Fitting a minibinder to a QdtA cupin domain

A protein surface that mixes oily side chains with charges and exposed backbone poses a chemical problem: a partner must cover the nonpolar parts without stranding polar groups away from water. Here that surface belonged to a sugar 3,4-ketoisomerase QdtA cupin domain-containing protein from the Microgenomates group, and the partner was a 77-residue minibinder. All structures and changes in binding were computed, and none was measured.

Target sequence: MKKSMGKTTSFDPEKFKDIRLQIQSVWSDPTIQGVYVKKLKTLADGRGDLTEIWSLKWEDKNILKPEHIYYNLTDKDITKGWHWHEKTFSQFVCLAGKMQIVLIDLRKESRSFGHVNQFIASSKNPLFIKIPPVVLKGWKALEENSIIINLLSSPDTSDNFKISTQTLLTDIWQPKSEW

Starting binder: MRRRSRFRRRDDFFLYALFFFYDRLEERRERGEDDEATVEEIGEEVVEKLKEFDPSISDDDAEEIRDAVLRLYRAAR

Folding the sequences together gives this model.
């Protein structure tokens, strides 16, 4: 028998140990290259509150003008993902309820390859989360009637793809007694 | 604060496949081979590698993981 030629006869995942998944707590700032998070301001009065979701007047160069917008209602305890776009930025805001949002960077050339960022976003903690293309995104609704609006950078929705939540990081969605 | 995912479980198969694919692709690139035919050949190696890691994996599941790895790579390059 011929011996196998080349480096693949003994695959060793330990050579990727420095870029293995590095899971950040929900309290940490984002570490994924190209992810940007803005805490939104809520103005409250005796009748309720108002939160701007996006405005040209902000002049925040990190935030992209939306060209396609939809919202997604997720039933309590349901997980959706892993979704990604080939060329389009997603910009998430939790409008109602509460969401665990998880991002995974598996871009080979990224300085943050293998990083996993997590956020708890809610209508009472409104975060604007900009997510670059190819970064995997998933979310789990932690309350009834949880809604994410997505303010996409392009009207071309044909570049959206999915990887099963059952083949990657299944334990990330389990309830935790300490965040 | 950082956690590391463990390999060797079914929910790690995507990462095993992805890391194997990237390792093989880098080796082929060192020989000047990075065309679509090379990518497809490494994709078939991914299926074989997954079956070596867990002989109980179905063909459909291994192929689905291979397809996801190839799709991610093509989008990221």
């Amino acid at each position: 028998m011929k011996k196998s030629m080349g480096k693949t006869t003994s695959f060793d995942p330990e050579k990727f140990k420095d870029i293995r998944l590095q899971i950040q707590s929900v309290w940490s700032d984002p570490t994924i290259q190209g992810v940007y998070v803005k805490k939104l301001k809520t103005l409250a009065d005796g009748r309720g509150d108002l939160t701007e979701i996006w405005s040209l007047k902000w002049e925040d160069k990190n935030i992209l003008k939306p060209e396609h917008i939809y919202y997604n209602l997720t039933d309590k305890d349901i997980t959706k993902g892993w979704h990604w776009h080939e060329k389009t930025f997603s910009q998430f805001v939790c409008l109602a309820g509460k969401m665990q949002i998880v991002l995974i960077d598996l871009r080979k050339e990224s300085r943050s390859f293998g990083h996993v960022n997590q956020f708890i976003a809610s209508s009472k903690n409104p975060l604007f989360i900009k997510i670059p293309p190819v970064v995997l995104k998933g979310w789990k609704a932690l309350e009834e009637n949880s809604i994410i609006i997505n303010l996409l950078s392009s009207p071309d929705t044909s570049d959206n793809f999915k990887i099963s939540t059952q083949t990657l990081l299944t334990d990330i969605w389990q309830p935790k007694s300490e965040w | 604060m950082r956690r590391r995912s463990r390999f060797r479980r079914r929910d790690d198969f995507f990462l095993y496949a992805l890391f194997f694919f990237y390792d093989r692709l880098e080796e082929r690139r060192e020989r000047g081979e990075d065309d679509e035919a090379t990518v497809e050949e490494i994709g078939e190696e991914v299926v074989e590698k997954l079956k070596e890691f867990d002989p109980s994996i179905s063909d459909d599941d291994a192929e689905e993981i291979r397809d996801a790895v190839l799709r991610l790579y093509r989008a990221a390059r």

In the starting model, the binder's first helix lay across target Leu106, Leu168 and several phenylalanines. Its third helix reached target Trp84, and its N-terminal strand paired with a target strand. Each step mutated the template, meaning the best design so far, and was compared with it.

The first step, p.Asp11Gly + p.Leu72Ile, gave a poorer predicted binder. In the binder's N-terminal loop, Asp11 had hydrogen-bonded to target Thr170, whereas glycine only grazed target Thr167 and Leu168. On the third helix, Ile72 kept leucine's contacts with target Trp84 and Leu106. The binder also shifted, and neither mutation could be blamed alone.

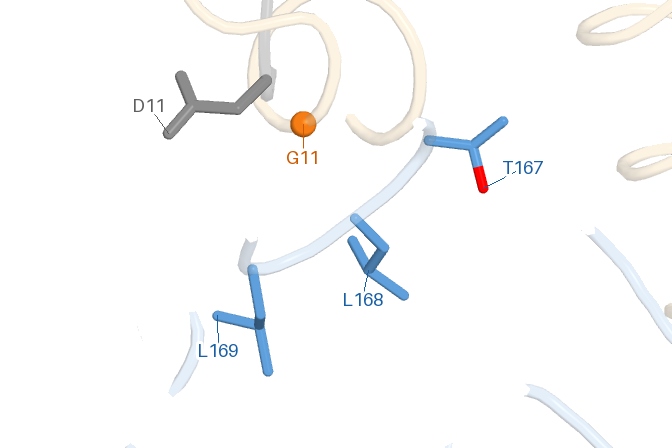
The p.Asp11Gly site near target Thr167, Leu168 and Leu169, with the old side chain in gray, the new residue in orange and target residues in blue. Only one of the repeated predictions is pictured each time, with dashes for its possible hydrogen bonds; the discussion ignores those that don't recur across predictions.

With p.Asp23Ser, predicted affinity was much lower. Asp23, on the binder's first helix, had formed a salt bridge with target Lys15 and touched target Phe11 and Phe16. Serine kept only the Phe11 contact as the binder moved, suggesting that a negative charge suited this spot.

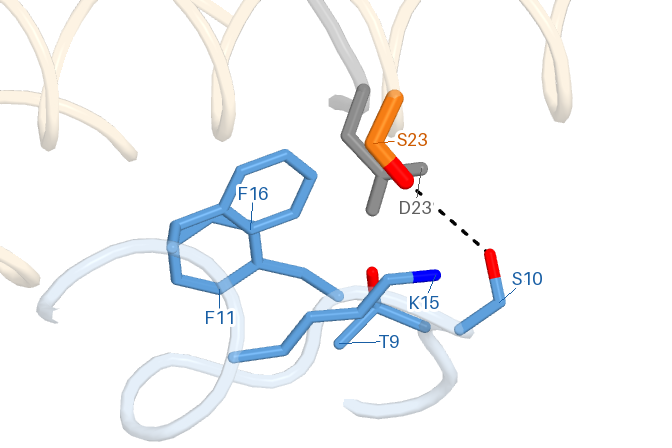
The p.Asp23Ser site with target Phe11, Lys15 and Phe16.

Next, p.Leu15Glu + p.Ala75Lys was predicted to destabilize the complex severely. Binder Leu15 had nestled against target Leu21, Leu106 and Leu168, and Ala75 against target Trp84 and Glu86. The variant could not be placed reliably. A carboxylate among three leucines was a plausible cause, though the lysine may have contributed.

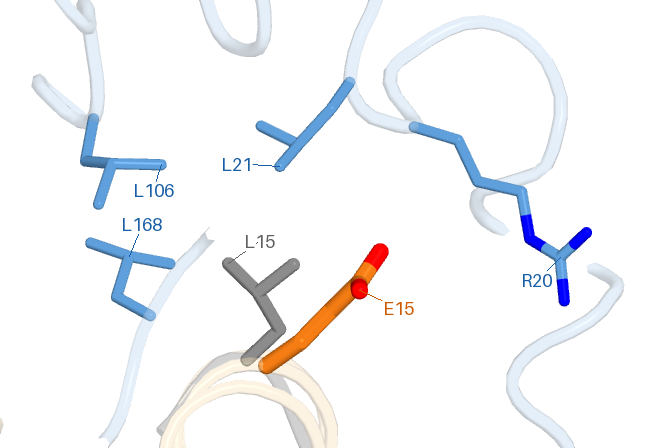
The p.Leu15Glu site with target Leu21, Leu106 and Leu168.

The pair p.Glu27Lys + p.Phe53Ile came out far behind in the prediction. Binder Glu27 had made no lasting target contact, while Phe53, on the second helix, had rested on target Phe11. No dependable binding mode emerged, so the effects of reversing a charge and removing a ring remained unresolved.

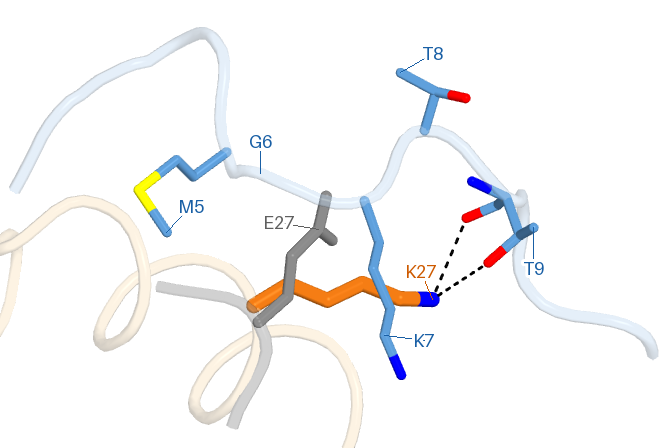
The p.Glu27Lys site with target Lys7, Thr8 and Thr9.

The combination p.Phe7Leu + p.Phe14Ser was predicted to be very damaging. Binder Phe7 had no stable partner on the target, but Phe14, on the first helix, had covered target Leu106, Ile163 and Leu168. The variant's placement was uncertain, perhaps because a small, polar serine could not fill that hydrophobic space.

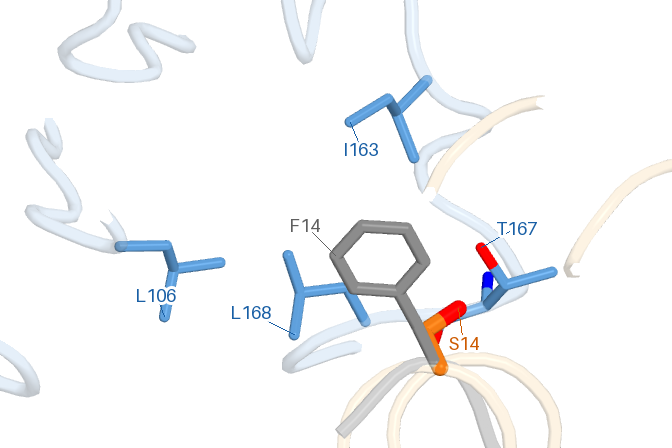
The p.Phe14Ser site with target Leu106, Ile163 and Leu168.

By contrast, p.Phe7Leu + p.Asp23Glu was predicted to be tolerated, with no clear gain, so the template stayed. Binder Leu7 brushed target Phe11, and Glu23 brushed target Phe16 in a shifted complex. The salt bridge to target Lys15 was therefore dispensable here. The retained charge, or a new contact between binder Leu72 and target Val134, may have compensated.

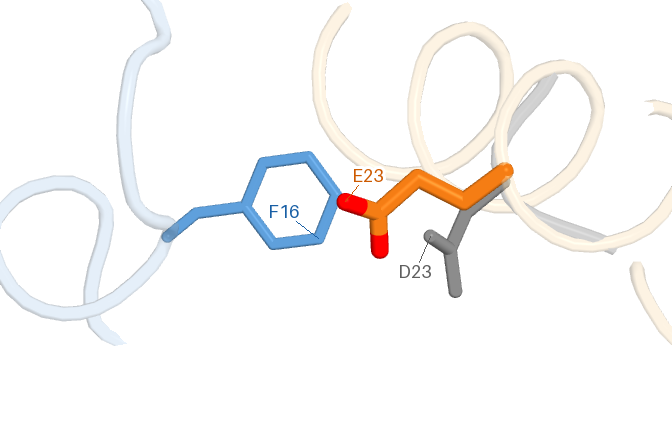
The p.Asp23Glu site with target Phe16.

Predicted affinity fell sharply with p.Leu15Val + p.Arg71Gln, and no reliable arrangement was found. Binder Arg71 had lain against target Trp84 and Phe161, rings that suit a long, flat-tipped cation. Glutamine lacked that charge, while valine at binder position 15 may have been too short to reach the target's leucines.

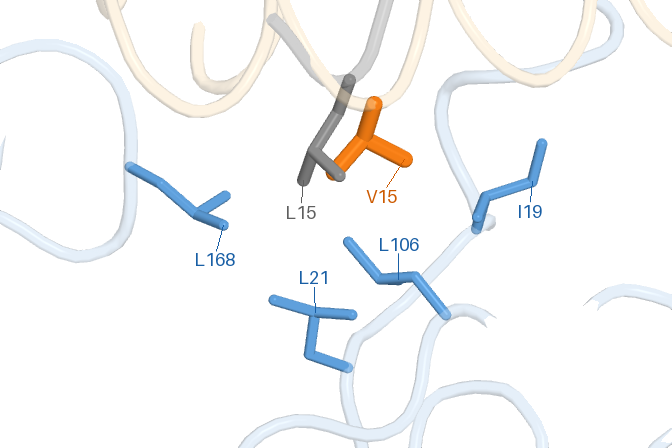
The p.Leu15Val site with target Ile19, Leu21, Leu106 and Leu168.

The variant p.Arg10Lys + p.Ala75Leu was a much poorer predicted binder. Binder position 10 merely traded a glancing contact with target Thr167 for one with Gln166. Leu75 added target Val134 to alanine's contacts, but binder Leu15 lost its packing on target Leu106, and binder Tyr22 its hydrogen bond to that residue's backbone. The added bulk may have unseated the first helix.

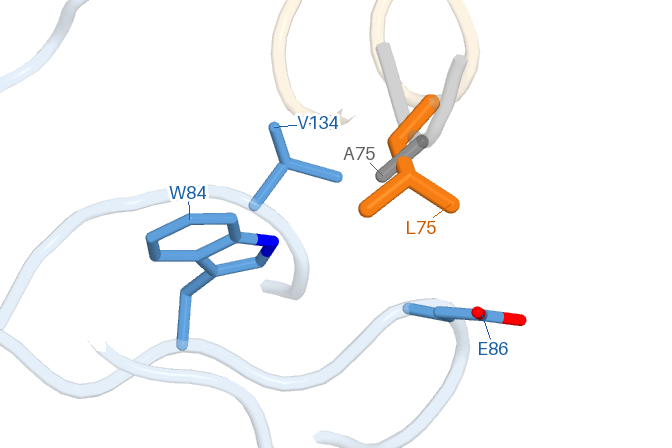
The p.Ala75Leu site with target Trp84, Glu86 and Val134.

In the following step, p.Arg24Asn + p.Arg71Tyr came out behind in the prediction. Binder position 24 went from no regular contact to skimming target Thr8. Tyr71 kept both aromatic neighbors and gained target Ile163, but the binder shifted, and its Phe14 lost that same isoleucine. Binder Asp11 also left target Thr170 for Leu168 and Leu169.

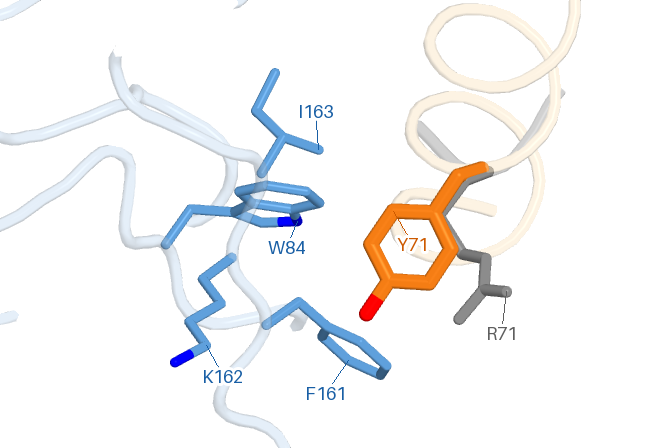
The p.Arg71Tyr site with target Trp84, Phe161 and Ile163.

On its own, p.Phe14Arg was predicted to destabilize the complex greatly, leaving no trustworthy binding mode. It put a charge where the binder's ring had met three aliphatic target side chains, which could offer little in return for the water arginine would shed.

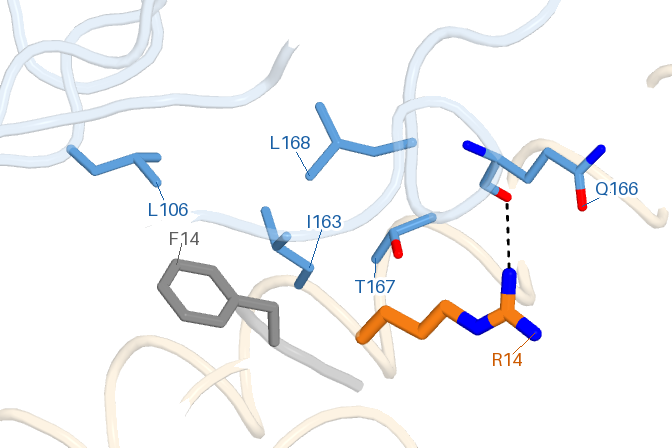
The p.Phe14Arg site with target Leu106, Ile163 and Leu168.

The subtler p.Phe14Tyr was also predicted to be highly damaging, again without a reliable placement. Tyrosine added just one hydroxyl, which implied that the space among target Leu106, Ile163 and Leu168 was too tight or too nonpolar for it.

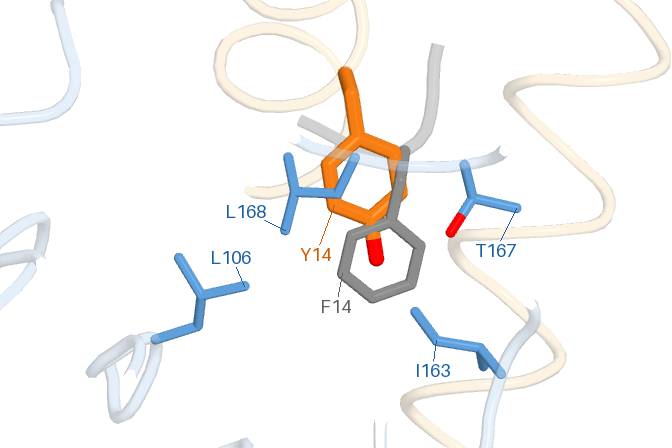
The p.Phe14Tyr site with target Leu106, Ile163 and Leu168.

The pair p.Ser5Val + p.Phe7Leu was predicted to stabilize the complex and became the template. Ser5, in the binder's strand, had grazed target Arg20 and Leu21, yet neither new residue made a consistent contact. Binder Leu72 gained target Val134. Valine's preference for strands may have helped, but the contacts did not explain the gain.

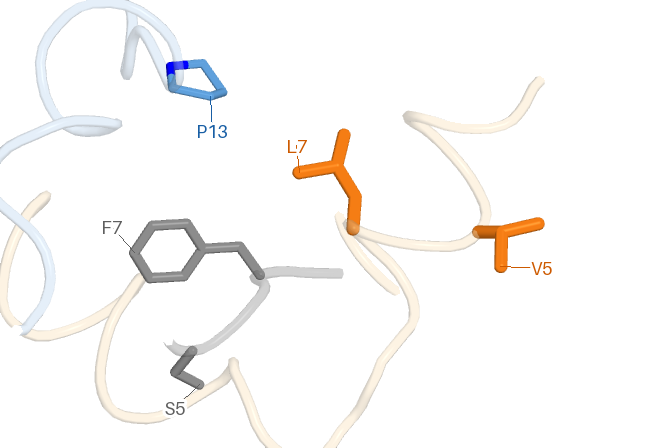
The p.Ser5Val + p.Phe7Leu sites with target Pro13.

On that template, p.Asp11Gly + p.Asp12Asn gave higher predicted affinity and was carried forward. Binder Asp11 had made a backbone hydrogen bond with target Leu168, and Gly11 bonded to both Leu168 and Leu169. Binder Asn12 hydrogen-bonded to the target Leu169 backbone, where aspartate had only brushed Thr167. Binder Arg9 also gained a salt bridge with target Asp171, so shedding two negative charges near that acid probably helped. The same glycine had been part of a setback in the first step, with a different partner mutation and template.

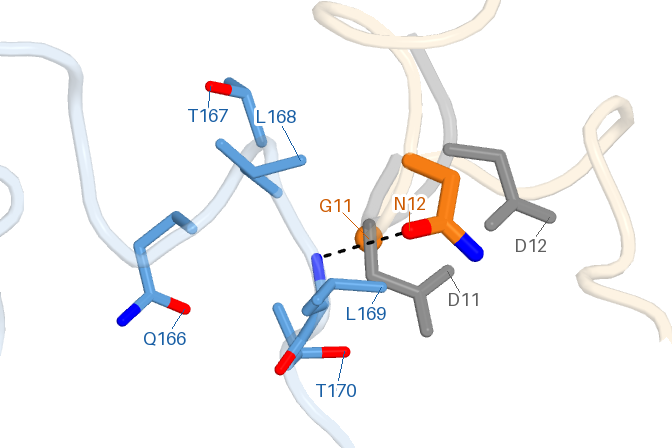
The p.Asp11Gly + p.Asp12Asn sites with target Thr167, Leu168, Leu169 and Thr170.

Predicted affinity was lower with p.Arg71Met. In this template, binder Arg71 touched target Trp84 and Phe161 and formed a salt bridge with target Glu86. Methionine kept only Phe161, suggesting that the position benefited from charge as well as length.

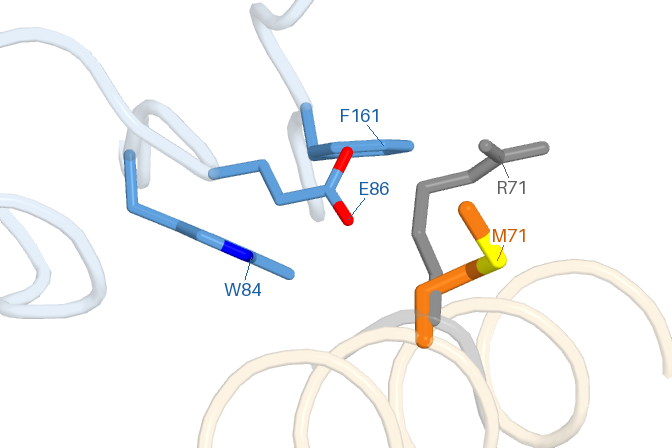
The p.Arg71Met site with target Trp84, Glu86 and Phe161.

The mutation p.Tyr16Glu yielded a far poorer predicted binder. On the first helix, Glu16 kept tyrosine's contact with target Phe11 and added target Phe16, but the binder shifted, and its Arg3 and Val5 lost their hold on target Leu21. A carboxylate beside two aromatic rings was probably a poor exchange for tyrosine.

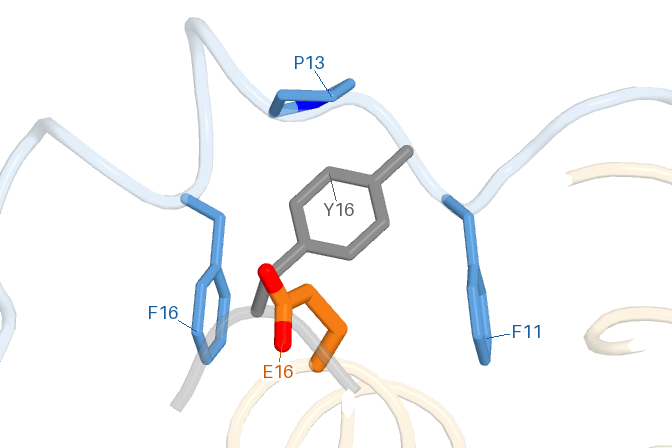
The p.Tyr16Glu site with target Phe11, Pro13 and Phe16.

The change p.Leu18Val was predicted to be advantageous and was kept. Both residues touched target Leu106 from the first helix. Elsewhere, binder Phe14 gained target Leu136 and binder Ala68 gained target Ile163, although binder Ala75 lost target Trp84. The smaller side chain may have let its neighbors settle closer.

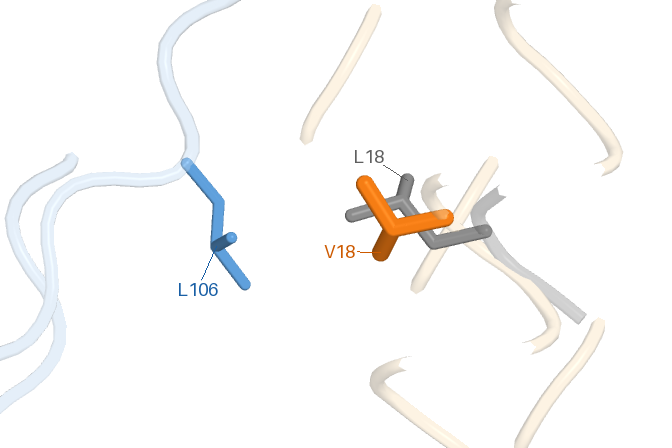
The p.Leu18Val site with target Leu106.

The best design overall carried p.Ser5Val + p.Phe7Leu + p.Asp11Gly + p.Asp12Asn + p.Leu18Val. It had a confidently modelled interface and was a far better predicted binder than the start.

Final binder: MRRRVRLRRRGNFFLYAVFFFYDRLEERRERGEDDEATVEEIGEEVVEKLKEFDPSISDDDAEEIRDAVLRLYRAAR

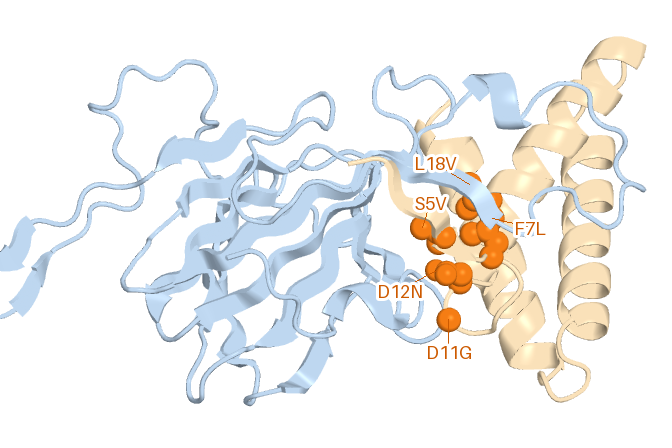
The whole final complex, with the target in pale blue, the binder in pale orange and side chains that differ from the start as orange spheres.

Taken together, the predictions favored a hydrophobic center around target Leu106, Ile163 and Leu168, met by binder Phe14, Leu15 and a compact Val18. Binder Tyr16 and Phe19 covered target Phe16, and Tyr22 bonded to the target Leu106 backbone. At the rim, they favored an acid at binder position 23 near target Lys15, and arginine at 71 by target Glu86 and Phe161. Backbone hydrogen bonds completed the interface, with the binder's Val5 and Leu7 lying along target residues 17 to 21, and its uncharged Gly11 and Asn12 along target residues 168 to 170. The predictions argued against polar groups at binder position 14 and an acid at 16. Less certainly, since these mutations came in pairs, they disfavored a shorter or charged residue at 15 and extra bulk at 75.